Scientist: The target is an HPt domain-containing protein from Verrucomicrobiota: MTTQPPTAELADLAEGLGHENVRTLVRTFLRDFPQSLIELASGDRRTQHRQAHSLKSNTRLIGMHELSARLALLEDRLAEEKGGDLTSQEFAAIEAEFAAVAAVLQEFARE

The starting nanobody, numbered sequentially along its chain, is: QVQLQESGGGSVQAGGSLRLSCVASGSDSSILLVDWYRQAPGKQRELVAGISLVGHAFYGDFVKGRFTISRDNAKNTVYLQMDSLKPEDTAVYYCAAIVLKGGGGIDEYWGHGTQVTVSS

Predicted complex (target, then binder):
Amino acid sequence: MTTQPPTAELADLAEGLGHENVRTLVRTFLRDFPQSLIELASGDRRTQHRQAHSLKSNTRLIGMHELSARLALLEDRLAEEKGGDLTSQEFAAIEAEFAAVAAVLQEFARE
Amino acid sequence: QVQLQESGGGSVQAGGSLRLSCVASGSDSSILLVDWYRQAPGKQRELVAGISLVGHAFYGDFVKGRFTISRDNAKNTVYLQMDSLKPEDTAVYYCAAIVLKGGGGIDEYWGHGTQVTVSS
């Protein structure tokens, strides 16, 4: 039984690459996201900026636009010398937004 | 490995047009997303436009309909048509690609950049 892609972006990728390749992409995203959060929370500013950039691009690719927009604002702020550091409230919001979409992505990525 | 090469930069007067090209080579990997970024001296790099595998385009707010991104999959080329250029558009323009590798890995590759200079 094939679960339908949960975003238009994933549906478009599945049309171009096939469902199996897109499920593998989503599994890779879900596996790697928690480690990226650890680096975002505990890394130096350059590492935090790199993680914010990567997560922004990957979330945009798969159609998680609200999370991607949050990460884009964070990326921009971390790139500036006088930009404020990541706050615990922002980090919690990123975690909560990821958790809200993860179950849907996991269901789509099931074998 | 994917290699990206930008071309089409140059000097133009304000109000002019340029078309940038980003040519991908070197691998059978699937390119999932191609973005154009720009960076002016002393400024942070900023997203200009992006295009997905299936041709869905995204634009930065400052673009305001002046630029158009497109792709030609047969040539592995993404274009950025830049019209109504302003001196503020002066920057090095970079293409970046997110690719799917064998085994499901995702990598990001960058070109070396092409200079765009817009004179008043």

Colleague: All structures and effects of mutations here come from computer prediction, not measurement.

Scientist: The first candidate has D35→E in CDR1 and L53→E in CDR2. What do the original residues touch?

Colleague: D35 forms a salt bridge with target R60, and L53 rests against target L13, G16 and L17. The candidate scores far below the start and cannot be placed reliably. Burying a charge among leucines is probably costly, though lengthening the acid at 35 may also matter.

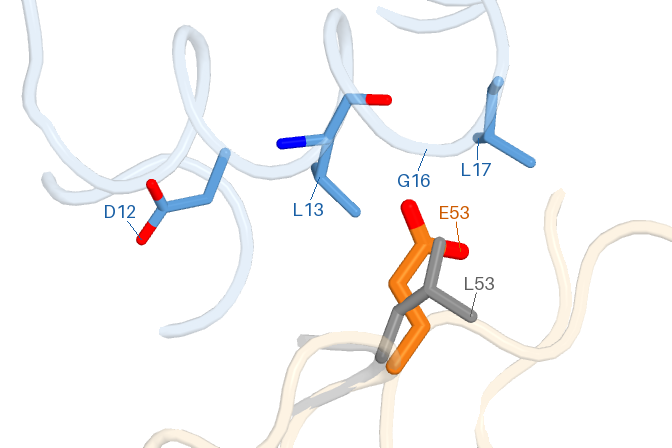
L53→E laid onto the earlier pose by target D12, L13, G16 and L17, with the old side chain gray, the new orange and the target blue. The close-ups each come from a single predicted structure, whose polar contacts are dashed; some don't hold up in repeat predictions, and the text doesn't count them.

Scientist: What about L33→N with I106→G?

Colleague: L33 in CDR1 meets target L61, and I106 in CDR3 meets target L25. This is a much poorer predicted binder, with no dependable pose. Both mutations remove hydrophobic surface, so either could be responsible.

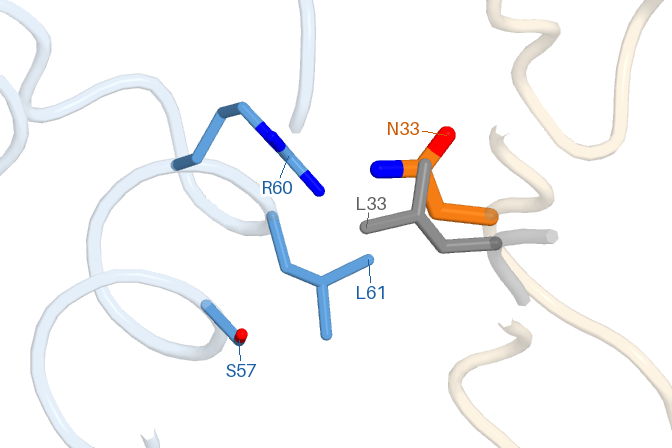
L33→N with target S57, R60 and L61.

Scientist: And L32→D with G104→F?

Colleague: Binder L32 leans on target L61, while the G104 backbone hydrogen-bonds to target T28. The pair scores far lower, and its placement is uncertain. Aspartate likely suits a greasy neighbor badly, and phenylalanine may restrict a loop that needs glycine's flexibility.

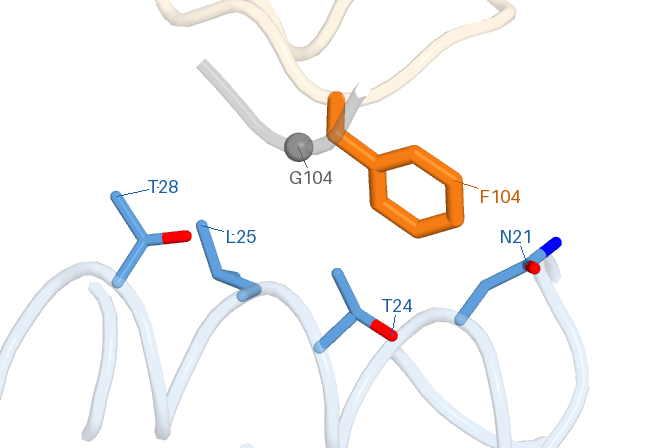
G104→F with target N21, T24, L25 and T28.

Scientist: Suppose the nanobody gets L32→F and L100→I.

Colleague: L32 contacts target L61, and L100 in CDR3 grazes target L17 and L25. The result falls far below the start, without a trustworthy pose. Both positions stay hydrophobic, which points to shape.

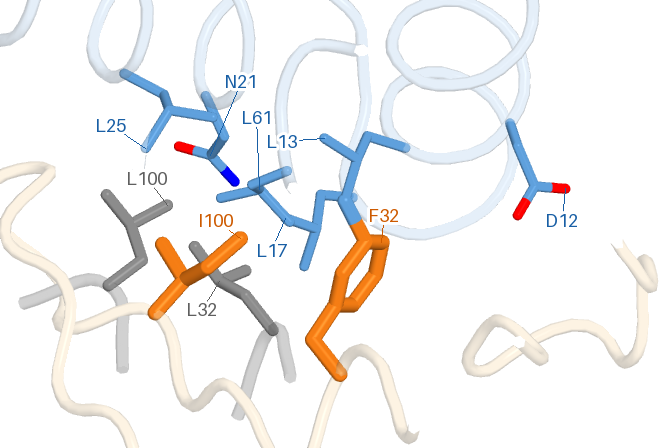
L32→F and L100→I with target L13, L17, L25 and L61.

Scientist: What does L32→F do alone?

Colleague: It replaces the same leucine beside target L61. Predicted binding is again much poorer and the pose unresolved. This mutation is enough to do the damage, perhaps because the ring is too bulky, so L100→I remains unjudged.

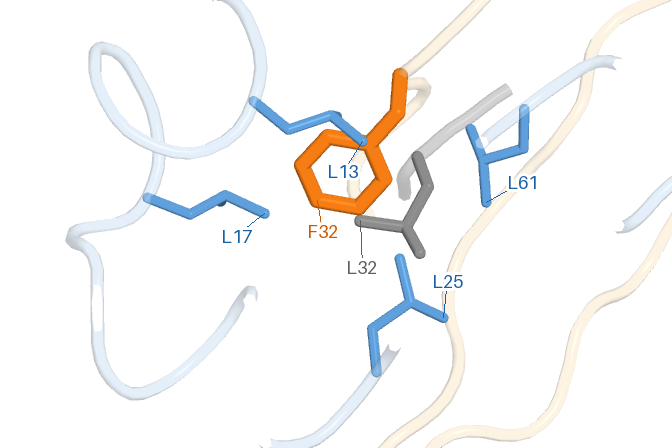
L32→F with target L13, L17, L25 and L61.

Scientist: How about G105→N in CDR3?

Colleague: G105 has no lasting contact with the target. The candidate scores above the start and becomes the working design. N105 brushes target T28 and D32. The binder's G103 backbone gains a hydrogen bond to T28 and its F58 meets target R60, though L53 loses target L13. Asparagine may help by settling a glycine-rich loop.

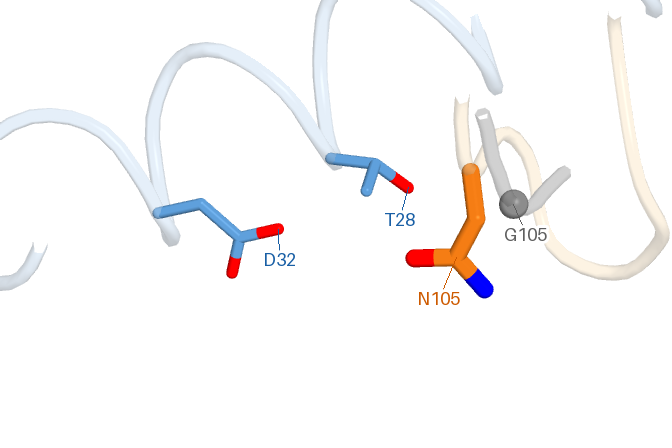
G105→N with target T28 and D32.

Scientist: Next come S52→K and L53→Y in CDR2.

Colleague: S52 lightly touches target D12, and L53 lies on target G16 and L17. This scores far below the working design, with no clear binding position. Lysine could in principle pair with D12, but either larger side chain might crowd the helix.

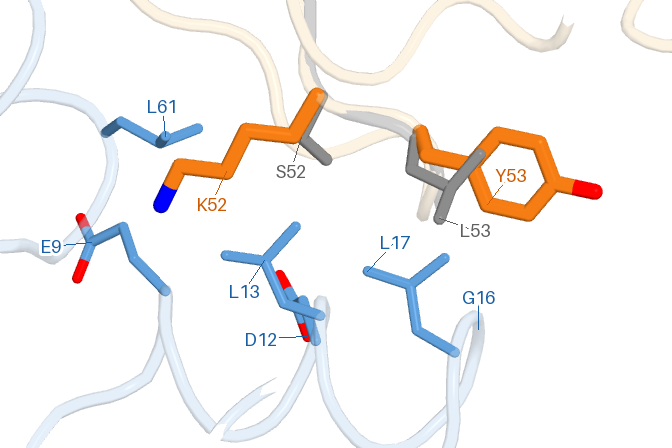
S52→K and L53→Y laid onto the earlier pose by target D12, L13, G16 and L17.

Scientist: What happens with H56→Y and G103→A?

Colleague: Binder H56 is only just touching target D12 here, and G103 has its backbone bond to target T28. The candidate is a far poorer predicted binder. Y56 finds no consistent partner, while A103 keeps the bond. N105 gains a hydrogen bond to target R31, but binder Q44 loses one to target E80 and binder E108 loses packing against target H53. Those distant losses may reflect a shifted pose, attributable to neither mutation individually.

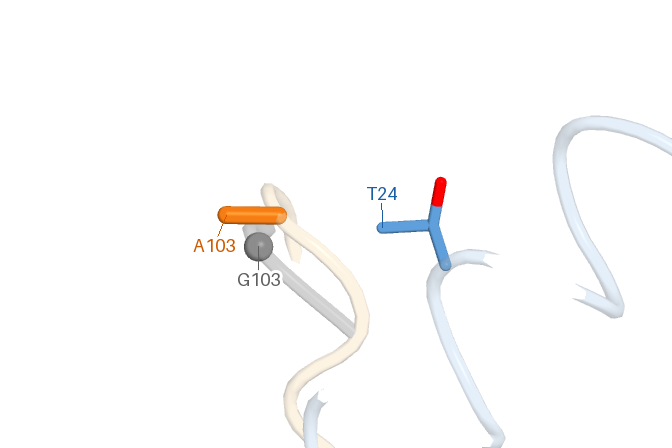
G103→A with target T24.

Scientist: And L53→M with I106→M?

Colleague: Binder L53 covers target G16 and L17, and I106 sits against target L25. The pair scores above the working design and replaces it. M53 adds target L13, M106 adds target N58, and N105 bonds to target R31. Binder L32 gives up L13, and Q44 its bond to target E80. Flexible, nonpolar methionine plausibly molds to these surfaces, though the credit cannot be divided.

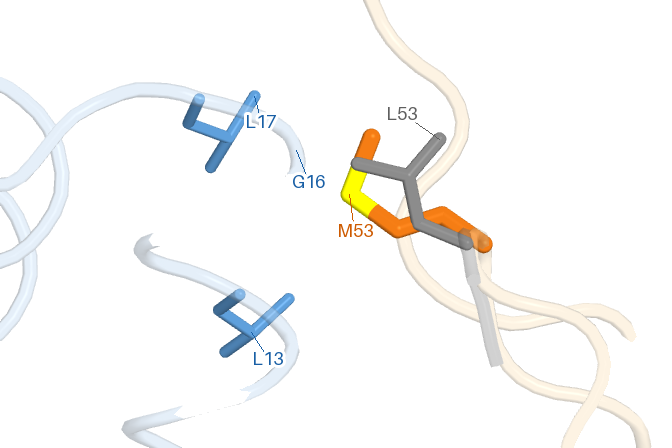
L53→M with target L13, G16 and L17.

Scientist: What about I98→H in CDR3?

Colleague: I98 presses against target S57. With histidine, the design scores far lower. H98 hardly reaches S57 and N105 loses target R31, although M106 picks up target L61. A flat, polar ring probably fits this spot less well than isoleucine.

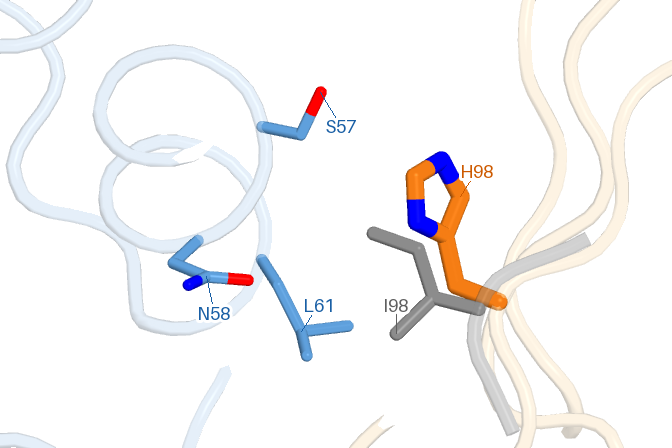
I98→H with target S57, N58 and L61.

Scientist: Take G55→D with H56→R in CDR2.

Colleague: G55 has no regular partner, and H56 hydrogen-bonds to target D12. The candidate scores about level with the working design, which stays. R56 makes a salt bridge with D12, while D55 stays clear of the target. Trading one polar link for another may gain little, or the mutations may offset each other.

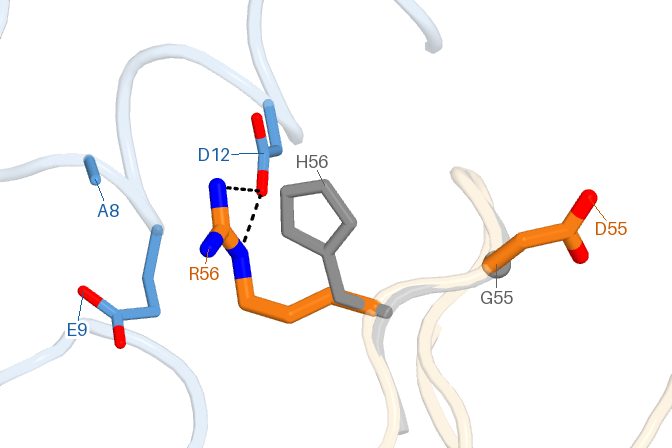
H56→R and G55→D with target A8, E9 and D12.

Scientist: How does L32→F fare with G103→D?

Colleague: Binder L32 now contacts target L17 and L61, and the G103 backbone bonds to target T28. This is a much poorer predicted binder, with an unreliable pose. Phenylalanine's earlier result could account for that, so little can be said about aspartate.

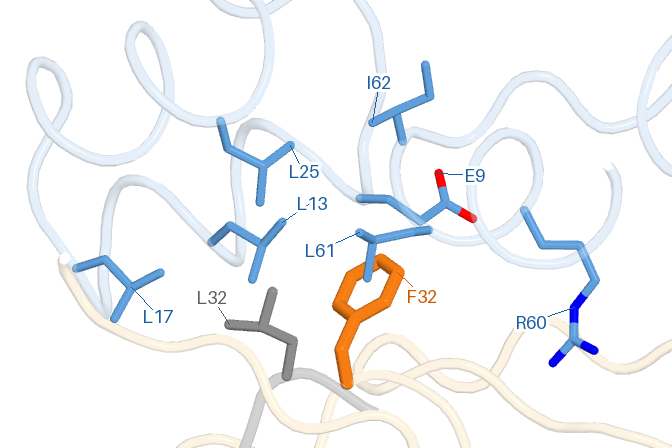
L32→F with target L13, L17, L25 and L61.

Scientist: And F58→E with I98→E?

Colleague: F58 in CDR2 skims target R60, and I98 rests on target S57. Together they score below the working design. E58 lies against R60 and forms a salt bridge, and M106 gains target L61, but E98 only grazes target S57 and N58. As with histidine, losing isoleucine's fit may be the cost, here outweighing any benefit from the bridge.

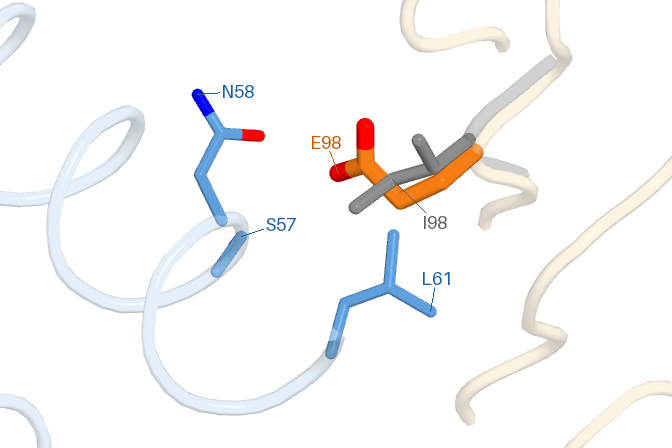
I98→E with target S57, N58 and L61.

Scientist: What of D35→W with V54→K?

Colleague: D35 pairs with target R60, and V54 in CDR2 sits against target D12. The candidate lands far below the working design and has no credible pose. Tryptophan cannot form the salt bridge and adds bulk, a likely cause, though lysine may contribute.

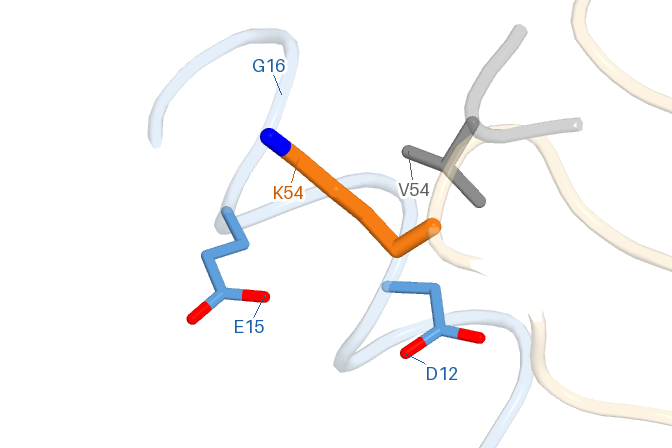
V54→K with target D12, E15 and G16.

Scientist: Then L32→I with M53→Q?

Colleague: Binder L32 touches target L17 and L61, and M53 spans target L13, G16 and L17. Predicted binding is far poorer, with the placement in doubt. Glutamine brings polarity to a hydrophobic patch, and isoleucine's branching near the backbone may fit badly.

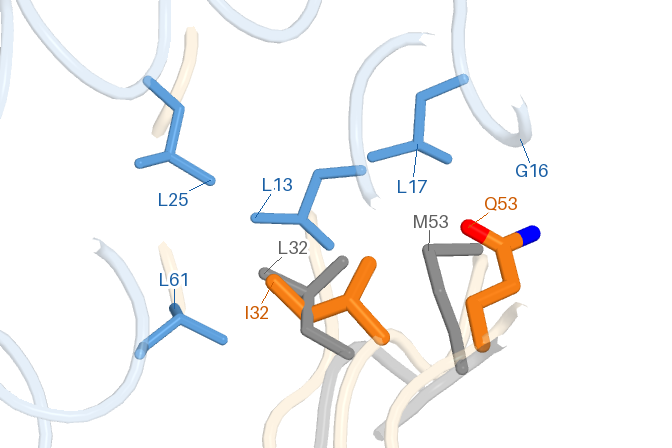
L32→I and M53→Q with target L13, G16, L17 and L61.

Scientist: And S52→N with F58→M?

Colleague: S52 currently has no stable contact, and F58 is just within reach of target R60. This better predicted binder becomes the working design. N52 nestles against target D12 and hydrogen-bonds to it, while M58 lies along R60. Binder L32, L47 and V54 gain target L13, R60 and E15 respectively, though N105 loses target R31. Asparagine's reach and methionine's flexibility may both help.

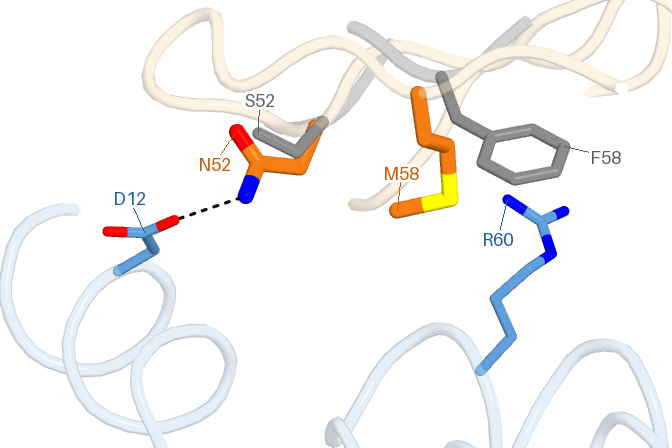
F58→M and S52→N with target D12 and R60.

Scientist: Which design is best overall?

Colleague: That last one, carrying S52→N, L53→M, F58→M, G105→N and I106→M. It scores far above the start and has a confidently predicted interface: QVQLQESGGGSVQAGGSLRLSCVASGSDSSILLVDWYRQAPGKQRELVAGINMVGHAMYGDFVKGRFTISRDNAKNTVYLQMDSLKPEDTAVYYCAAIVLKGGGNMDEYWGHGTQVTVSS

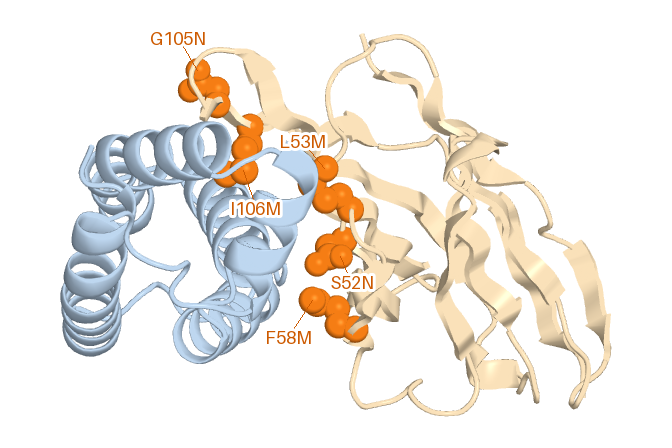
The final complex, with the target pale blue, the binder pale orange and side chains that differ from the start as orange spheres.

Scientist: So what does this target want from a binder?

Colleague: The predictions favor nonpolar, non-aromatic side chains against target L13, L17, L25 and L61, supplied by binder L32, L33, M53, L100 and M106. They also favor keeping binder I98 against target S57.

Around that core, target D12 takes hydrogen bonds from binder N52 and H56, and target R60 has binder D35 for charge pairing, with L47 and M58 alongside. In CDR3, the predictions favor asparagine at 105, with the G103 backbone bonding to target T28. Binder Y37, E108 and W110 surround target H53, while framework Q44 and R45 bond to target E80 and E75, though none of these binder residues is varied.

The clearest things to avoid are phenylalanine at binder position 32 and histidine at 98. Paired mutations also argue against polar or charged residues on the leucine patch, and against replacing D35. A new salt bridge does not guarantee better predicted binding.